Biochemist: The target is a bacterial DUF4911 domain-containing protein, with the sequence MTYSLYYQAEIPKQFGWYITAILRSHDHLAFDRTIDVQKNIFEFFISPDKEEEFLYFMQLMEQKGAALNVKKLPNRLKP

The starting antibody Fv, numbered sequentially along each chain, is VH: QVQLQESGPGLVAPSQSLSITCTVSGFSLSRHEVNWVRQPPGKGLEWLGMIKYNGNTFYNSALKSRLSISKDNSKSQVFLKMNSLHTDDTARYYCAREILRYLDYWGQGTTLTVSS VL: DIVLTQSPASLSASVGETVTITCRASGNIGNYLAWYQQKQGKSPQLLVYYADTLADGVPSRFSGSGSGTQYSLKINSLQPDDFGSYYCQHSNGSSLTFGGGTKLEIK

Modelled complex:
């Protein structure tokens, strides 16, 4: 499984555990980690096959205020 | 591959009703949202309304009394209905997928002409 | 309801020039602003979302900026393919609106 797609989002501190728990319960939906603890910026690595499911999840999170400014960016680990 | 395709009557008389179908592929209507947008000849884009993944609808307040949006998730179709047409409703009508409050994929549009 | 005011309404420029199109919101929209390009006879295409993030496949000579009520789309080194109409857009999740558009023409 290739995690070639890359996203970032702000995840308010009270929701970090919730986002991580959901991602872990959906086998290989995304790998996530915090890249800016002070601003609560998370990065997400997604397989192309899972992008639609990931976007559905992130849209639900955005609607509940658990994710903000969800952005697709060039993968920083891929030249 | 995400695609949206509009189909409609092309030509309709004033005072009658419009029905346009948006057929989608590459995504599920039970998970994603679709918006309707129109563009009169030579003019800008005008939002008509949206249907959410759960079936809730929202409309342009100026047109709300004449609009109805519905969908059939199993057929991958979204429907736009507009009553009491007048010549000002002549436009190209688009359906577009909404992700995170933005319209990332658009259909090619279908032209409606309202003329006697 | 949020009203988006684009300026200028039309703009003439030469290939190689840099242009800036602005979009002013009637209230704070919190970065929920997108830019679309529409070439003549074609459907609109998403260029920028969340004020400053390029959509997939959009060249880096496009850039979005702004916050609060003031937003801009900048196009560096205009190419022949960049001529057409540009629209800003905002949504709060239950309502969506477009700016009036900016027509970018070759000089």
């Amino acid at each position: 499984m290739t995690y070639s797609l890359y996203y970032q989002a702000e995840i308010p501190k009270q929701f970090g555990w919730y986002i991580t728990a959901i991602l872990r319960s959906h086998d290989h939906l995304a790998f996530d980690r915090t890249i800016d603890v002070q601003k609560n910026i998370f990065e997400f690595f997604i397989s192309p096959d899972k992008e639609e499911e990931f976007l559905y999840f992130m849209q639900l999170m955005e609607q509940k205020g658990a994710a903000l400014n969800v952005k697709k960016l060039p993968n920083r680990l891929k030249p | 591959q995400v695609q949206l395709q509009e189909s409609g009557p092309g030509l309709v008389a004033p005072s009658q009703s419009l029905s346009i179908t948006c057929t989608v592929s590459g995504f599920s209507l039970s998970r994603h949202e679709v918006n309707w947008v129109r563009q009169p000849p030579g003019k800008g884009l005008e939002w008509l309304g949206m249907i959410k993944y759960n079936g809730n609808t929202f409309y342009n307040s100026a047109l709300k009394s004449r609009l109805s949006i519905s969908k059939d998730n199993s057929k991958s179709q979204v429907f736009l209905k507009m009553n009491s047409l007048h010549t000002d409703d002549t436009a190209r009508y688009y359906c577009a997928r909404e992700i995170l409050r933005y319209l990332d994929y658009w259909g090619q549009g279908t032209t409606l002409t309202v003329s006697s | 309801d949020i009203v988006l005011t684009q300026s200028p309404a039309s703009l003439s420029a030469s290939v190689g020039e840099t242009v800036t199109i602005t979009c002013r919101a009637s209230g704070n929209i919190g970065n929920y602003l997108a830019w679309y390009q529409q070439k003549q006879g074609k459907s609109p295409q998403l260029l920028v979302y969340y004020a400053d993030t390029l959509a997939d496949g959009v060249p880096s000579r496009f850039s979005g900026s702004g916050s609060g009520t003031q937003y801009s789309l900048k196009i560096n080194s205009l190419q022949p393919d960049d001529f057409g109409s540009y629209y800003c857009q905002h949504s709060n999740g239950s309502s969506l609106t477009f700016g009036g558009g900016t027509k970018l023409e070759i000089k």

Structural biologist: All structures and binding effects here are computed, and none of these binders has been made or measured.

Biochemist: With H: and L: marking the antibody's heavy and light chains, and target residues unprefixed, what does H:histidine 32 to phenylalanine in CDR-H1 do?

Structural biologist: It is predicted to boost binding. The starting antibody cannot be placed reliably on the target, whereas H:Phe32 settles against Glu52 and Tyr56 on a target helix. A nonpolar ring probably suits that surface better than polar histidine. This variant becomes the baseline.

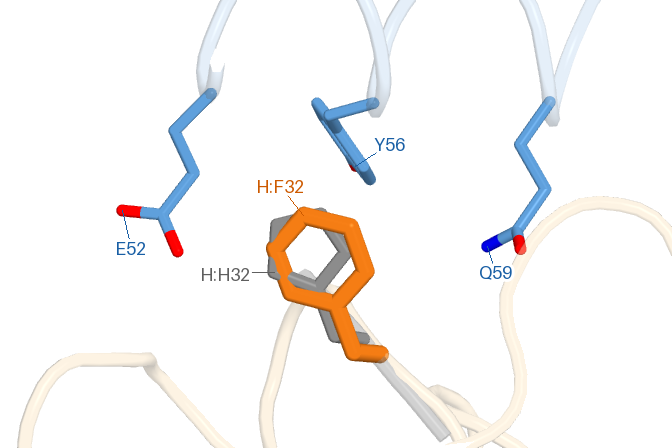
H:histidine 32 to phenylalanine near Glu52, Tyr56 and Gln59, with the old side chain gray, the new one orange and target residues blue. Each close-up shows one of several predicted models, with close polar atoms joined by dashes; only those that persist from model to model count as bonds in the text.

Biochemist: What about H:arginine 31 to methionine, with L:threonine 53 to proline in CDR-L2?

Structural biologist: Predicted affinity falls sharply. In the baseline, H:Arg31 lies against Tyr56 and its backbone hydrogen-bonds to Gln59, while L:Thr53 grazes the strand from Lys71 to Leu73. The variant has no dependable placement. Losing the charge or constraining the loop with proline could be responsible, and the baseline stays.

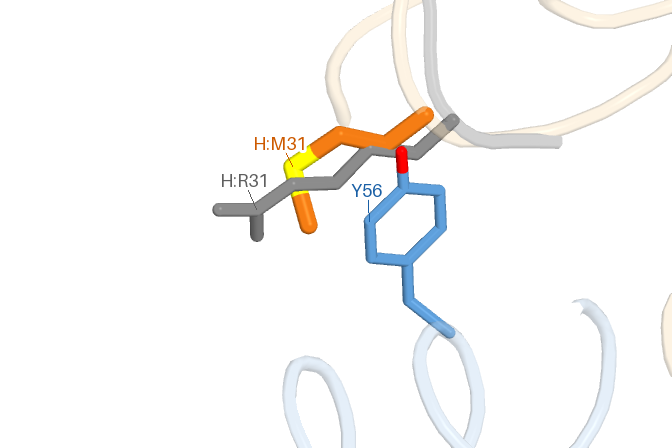
H:arginine 31 to methionine beside target Tyr56.

Biochemist: And H:phenylalanine 32 to glycine, plus H:arginine 97 to serine in CDR-H3?

Structural biologist: This is expected to be a much weaker binder. Glycine removes the ring that covers Glu52 and Tyr56, and serine removes a positive charge at the fringe of Glu52. The binding mode again becomes uncertain, plausibly because the helix loses support, though the replacements share the blame.

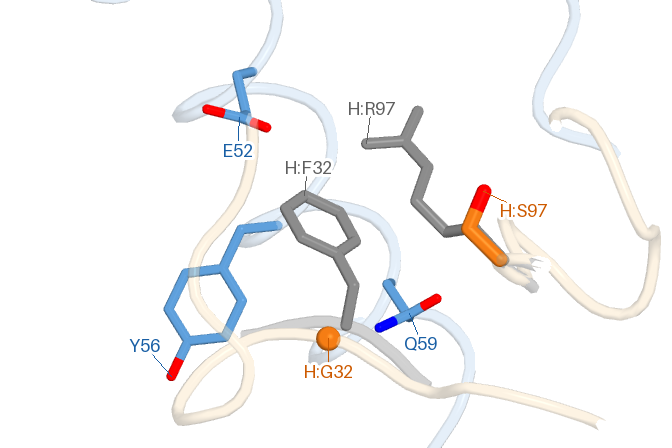
H:phenylalanine 32 to glycine and H:arginine 97 to serine, laid onto the earlier pose near Glu52, Tyr56 and Gln59.

Biochemist: How does H:tyrosine 102 to arginine in CDR-H3 fare, with L:leucine 96 to isoleucine in CDR-L3?

Structural biologist: Predicted affinity rises, and both enter the baseline. H:Tyr102 has no lasting contact, but the long, flexible arginine donates a hydrogen bond to the backbone of Val70 in a target loop. L:Tyr50 also comes against Val70, while the contacts of L:Tyr32 with Glu62, L:Tyr50 with Asn69 and L:Asp56 with Lys72 loosen. Position L:96 stays off the target, so arginine is the likelier contributor, although it is not isolated.

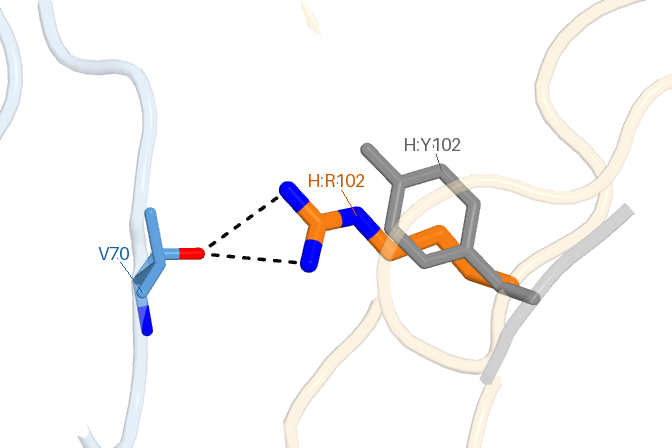
H:tyrosine 102 to arginine beside target Val70.

Biochemist: What follows from H:phenylalanine 32 to tyrosine and L:aspartate 52 to alanine in CDR-L2?

Structural biologist: The pair is predicted to diminish binding greatly. H:Phe32 touches Glu52 and Leu55, but tyrosine keeps only Glu52, and alanine cannot maintain the salt bridge from L:Asp52 to Lys71. L:Tyr50 slips off Val70 and Lys71. New light-chain hydrogen bonds to Glu62 and Asn69 apparently fail to compensate, so neither replacement is kept.

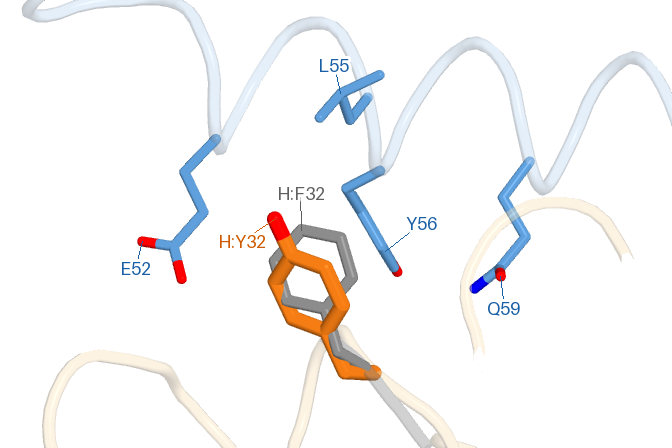
H:phenylalanine 32 to tyrosine among Glu52, Leu55, Tyr56 and Gln59.

Biochemist: What does L:tyrosine 49 to alanine do, in the framework?

Structural biologist: It is expected to give a weaker binder. The tyrosine rests against Lys71 and hydrogen-bonds to the Lys72 backbone, and alanine does neither. Although L:Tyr32 gains contact with Glu62, H:Arg31 loses its bonds to Glu52 and Gln59, and H:Arg102 lets go of Val70. This framework residue seems to steady the wider interface, and it stays tyrosine.

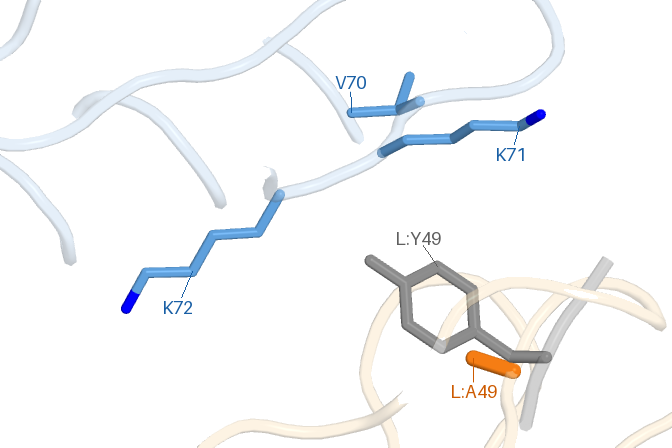
L:tyrosine 49 to alanine near Val70, Lys71 and Lys72.

Biochemist: Suppose CDR-H3 takes H:arginine 101 to threonine and H:arginine 102 to isoleucine.

Structural biologist: Predicted affinity drops steeply. The salt bridge from H:Arg101 to Glu62 disappears, as does the hydrogen bond from H:Arg102 to Val70. The antibody adopts a different pose, with H:Thr101 against target Arg33. Short, uncharged side chains probably cannot hold the original arrangement, so the arginines remain.

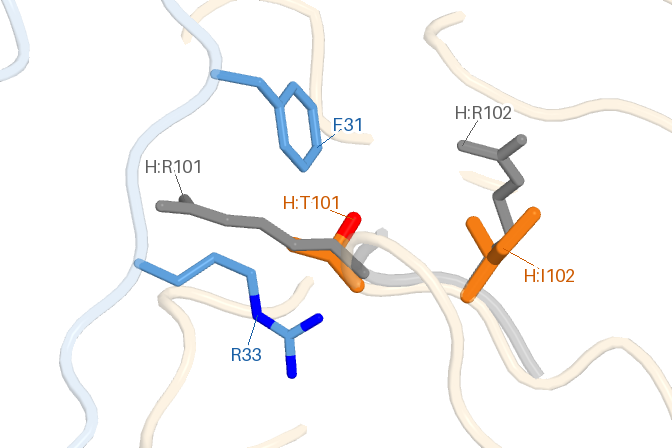
H:arginine 101 to threonine and H:arginine 102 to isoleucine near target Phe31 and Arg33, with the old binder laid onto the new pose.

Biochemist: And L:tyrosine 32 to threonine, in CDR-L1?

Structural biologist: Predicted affinity is essentially unchanged. The tyrosine only brushes Glu62, and the smaller threonine makes no persistent contact, so there seems little to lose. The baseline stands.

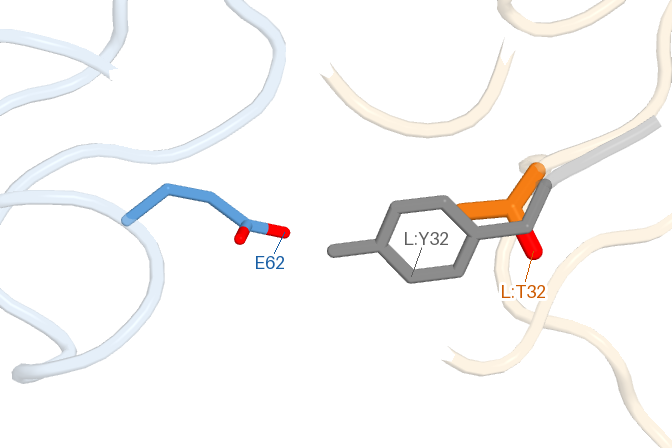
L:tyrosine 32 to threonine near target Glu62.

Biochemist: What about L:aspartate 56 to tyrosine, in CDR-L2?

Structural biologist: It is expected to bind about as well as the baseline. Aspartate forms a salt bridge with Lys72, whereas tyrosine leans against that residue. Lysine offers both a charged tip and a nonpolar stem, so one interaction may substitute for the other. Aspartate is retained.

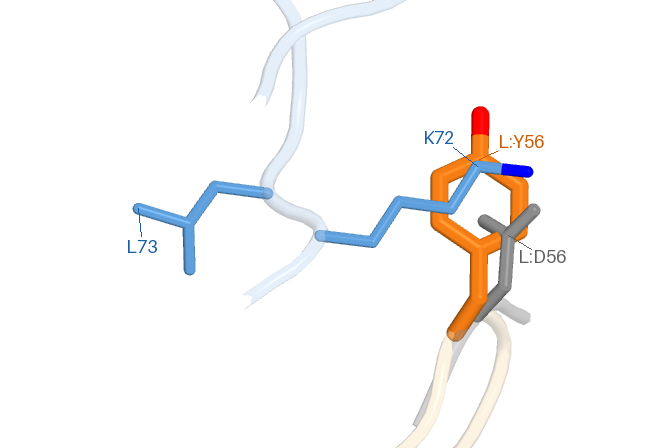
L:aspartate 56 to tyrosine beside Lys72 and Leu73.

Biochemist: How about H:phenylalanine 32 to tyrosine, now with H:arginine 102 to leucine?

Structural biologist: That is predicted to diminish binding severely. H:Tyr32 hydrogen-bonds to the Glu52 backbone and touches Tyr56, but gives up Leu55. Leucine has no side-chain donor for Val70. H:Ser28 and H:Arg31 also lose their bonds to the helix. The added hydroxyl may shift CDR-H1, but both variants carrying it include another replacement, so that remains an inference.

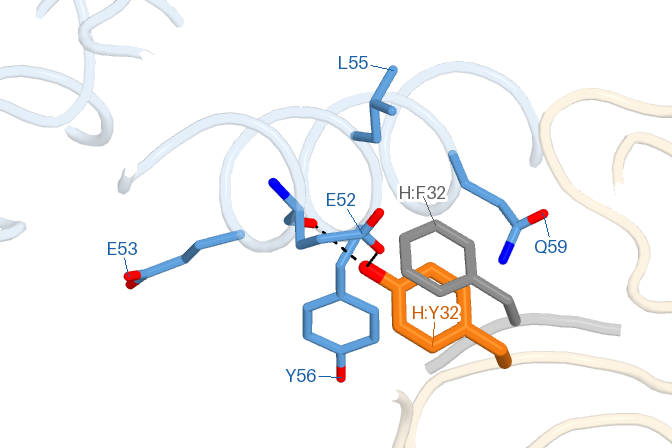
H:phenylalanine 32 to tyrosine with Glu52, Glu53, Leu55, Tyr56 and Gln59.

Biochemist: What happens with L:glycine 93 to arginine, in CDR-L3?

Structural biologist: The variant is expected to be a stronger binder. Glycine offers the target nothing, while arginine reaches Glu62, lies along it, forms a salt bridge and hydrogen-bonds to its backbone. A long, positive side chain appears well matched to this acidic spot on the helix. L:Arg93 joins the baseline.

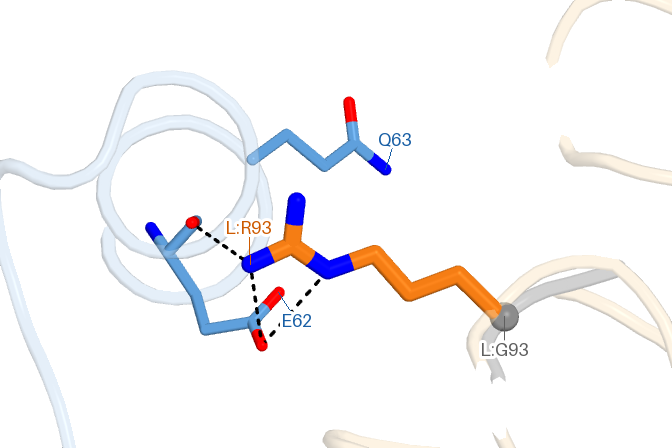
L:glycine 93 to arginine near Glu62 and Gln63.

Biochemist: And H:phenylalanine 27 to tryptophan in CDR-H1, with L:tyrosine 50 to aspartate in CDR-L2?

Structural biologist: Predicted affinity holds roughly level. Either ring at H:27 merely skims Glu52. L:Tyr50 covers Asn69, Val70 and Lys71, while aspartate only grazes Asn69 and Val70. H:Ile99 leaves Gln59, but the H:Leu100 backbone bonds to it and H:Arg31 meets Glu53, which may offset the losses. Neither replacement is adopted.

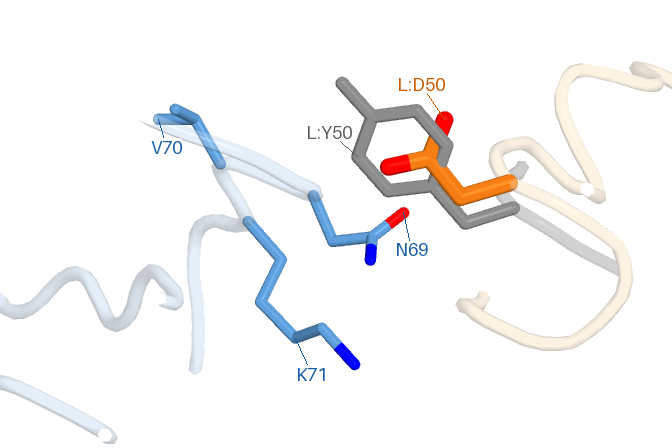
L:tyrosine 50 to aspartate beside Asn69, Val70 and Lys71.

Biochemist: What does H:tyrosine 53 to histidine do in CDR-H2?

Structural biologist: It makes little predicted difference to binding. Tyrosine sits against Tyr56 and Leu60, and the smaller histidine only lightly meets those residues and Gln63. Close contact here seems dispensable, though the baseline keeps tyrosine.

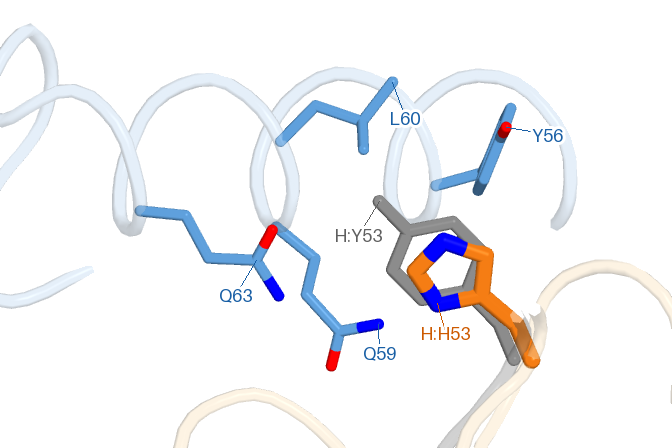
H:tyrosine 53 to histidine near Tyr56, Gln59, Leu60 and Gln63.

Biochemist: Consider L:tyrosine 49 to tryptophan with L:tyrosine 50 to glutamate.

Structural biologist: A far weaker binder is expected. Tryptophan contacts Val70 and Lys71 but lacks the tyrosine's bond to the Lys72 backbone. Glutamate stays against Asn69 and Val70, with hydrogen bonds to Val70 and Lys71. Elsewhere, H:Arg97, H:Leu100 and L:Tyr32 gain polar contacts, while H:Ser28 and H:Arg31 lose their bonds to the helix. As with alanine at L:49, disturbing this region may unseat CDR-H1. Both tyrosines stay.

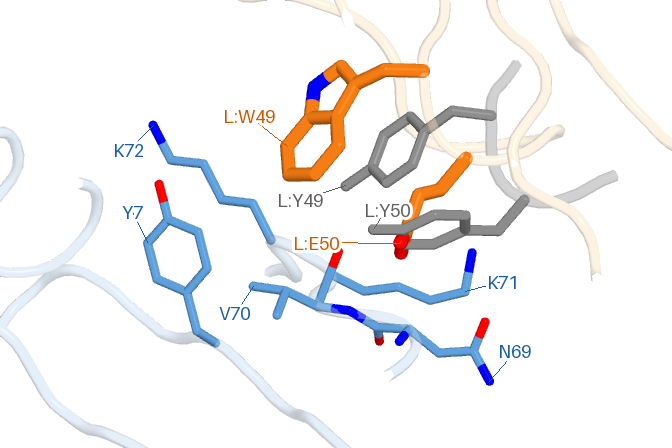
L:tyrosine 49 to tryptophan and L:tyrosine 50 to glutamate with target Tyr7, Asn69, Val70, Lys71 and Lys72.

Biochemist: What about H:phenylalanine 32 to alanine and H:arginine 102 to lysine?

Structural biologist: Predicted affinity falls. Alanine gives up the ring's contacts with Glu52, Leu55 and Tyr56. Lysine keeps the charge but not the bond to Val70, suggesting that arginine's reach and shape matter. H:Arg31 loses its bonds and H:Ile99 leaves Gln59, although the H:Leu100 backbone picks that residue up. The baseline is unchanged.

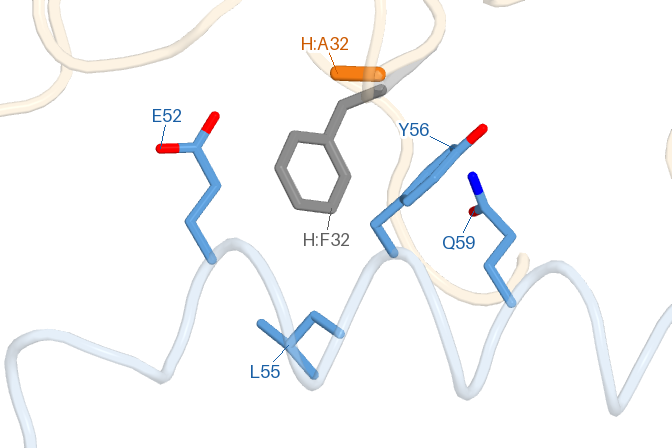
H:phenylalanine 32 to alanine among Glu52, Leu55, Tyr56 and Gln59.

Biochemist: And L:tyrosine 32 to lysine?

Structural biologist: No real change in binding is predicted, so tyrosine stays. It now skirts Leu68 and Asn69, and lysine finds no stable partner. L:Arg93 loses its salt bridge and close contact with Glu62, while the H:Leu100 backbone gains a bond to Gln59. Those changes may balance, or that salt bridge may not be essential.

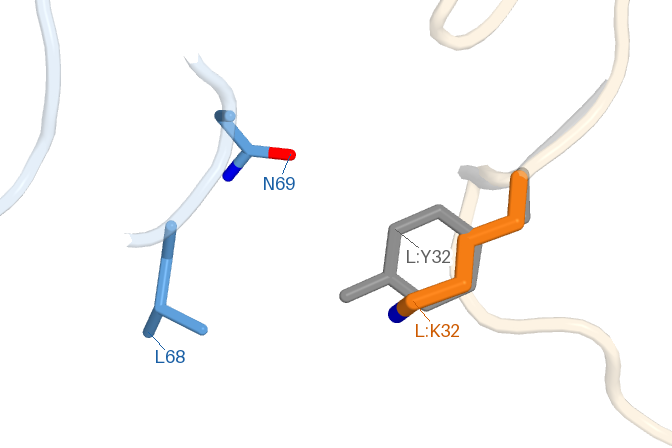
L:tyrosine 32 to lysine near Leu68 and Asn69.

Biochemist: How does H:arginine 102 to lysine fare with L:tyrosine 49 to glutamate?

Structural biologist: Together they are predicted to diminish binding markedly. Lysine again misses the Val70 backbone, and glutamate only brushes Val70, abandoning Lys71 and Lys72. H:Leu100 bonds to Gln59 as H:Arg31 releases it, and L:Arg93 sits less closely against Glu62. A negative charge near the target's lysines apparently cannot stand in for the ring and hydroxyl. Neither is kept.

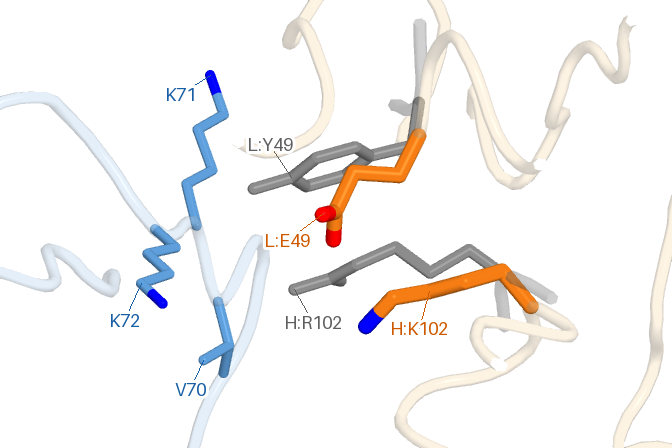
L:tyrosine 49 to glutamate and H:arginine 102 to lysine near Val70, Lys71 and Lys72.

Biochemist: What comes of H:glutamate 33 to asparagine in CDR-H1 and H:glutamate 98 to leucine in CDR-H3?

Structural biologist: Predicted affinity rises, and both are carried forward. These positions only graze Gln59 before and after, and H:33 loses a faint contact with Gln63. H:Tyr53 gains a hydrogen bond to Gln63, while H:Ile99 leaves Leu55, H:Leu100 leaves Gln59, and L:Arg93 loses its bond to the Glu62 backbone. The contacts do not explain the gain well. Removing negative charge near an acidic helix may help.

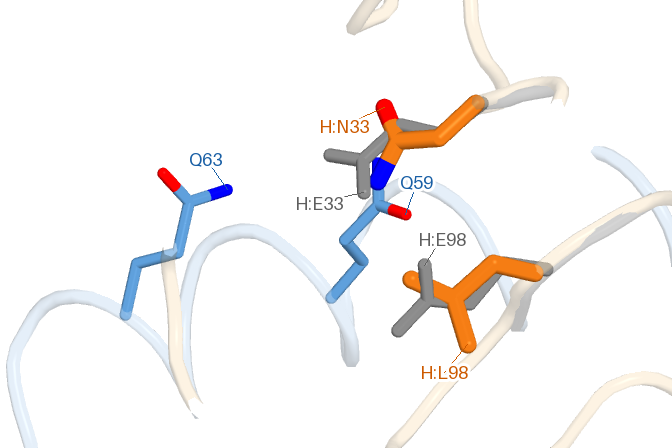
H:glutamate 33 to asparagine and H:glutamate 98 to leucine near Gln59 and Gln63.

Biochemist: Which design is best overall?

Structural biologist: That last variant, which is expected to be a far stronger binder than the start and has a confidently modelled interface. It carries H:Phe32, H:Asn33, H:Leu98, H:Arg102, L:Arg93 and L:Ile96.

Its sequence is VH: QVQLQESGPGLVAPSQSLSITCTVSGFSLSRFNVNWVRQPPGKGLEWLGMIKYNGNTFYNSALKSRLSISKDNSKSQVFLKMNSLHTDDTARYYCARLILRRLDYWGQGTTLTVSS VL: DIVLTQSPASLSASVGETVTITCRASGNIGNYLAWYQQKQGKSPQLLVYYADTLADGVPSRFSGSGSGTQYSLKINSLQPDDFGSYYCQHSNRSSITFGGGTKLEIK

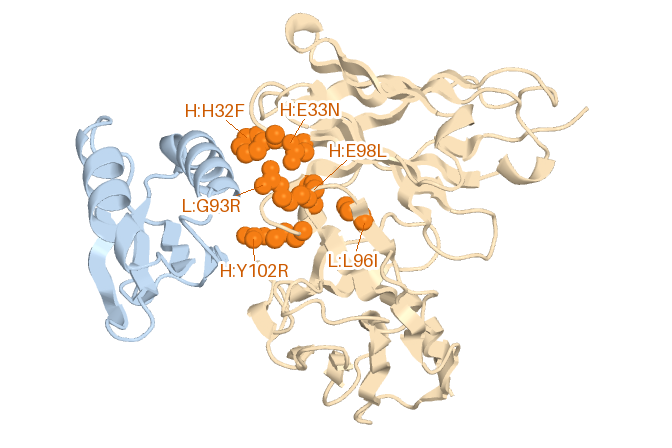
The final complex, with the target pale blue, the binder pale orange and side chains that differ from the start as orange spheres.

Biochemist: So what does this target want from a binder?

Structural biologist: The predictions favor holding the helix from Glu52 to Gln63 together with the loop and strand from Asn69 to Lys72. On the helix, they favor a nonpolar ring, H:Phe32, against Glu52, Leu55 and Tyr56, and arginines at H:31 and H:101 to pair with Glu52 and Glu62. H:Ile99 and H:Leu100 add nonpolar surface against Gln59, Glu62 and Val70. Arginine is also favored at L:93, although its contacts do not persist in the final model.

Along the loop and strand, they favor side chains that can bond to the target's backbone: H:Arg102 at Val70, and L:Tyr49 at Lys72, with its ring against Lys71. L:Asn31, L:Tyr50, L:Thr53 and L:Asp56 complete that side. Positions L:32, L:56 and H:53 tolerate the replacements tried.

They disfavor shrinking H:Phe32 or adding a hydroxyl to it, replacing L:Tyr49, giving up the interface arginines even for lysine at H:102, and perhaps acidic residues facing the helix. Most of those warnings come from paired replacements, so the best-isolated lessons are phenylalanine over histidine at H:32, tyrosine over alanine at L:49, and arginine over glycine at L:93.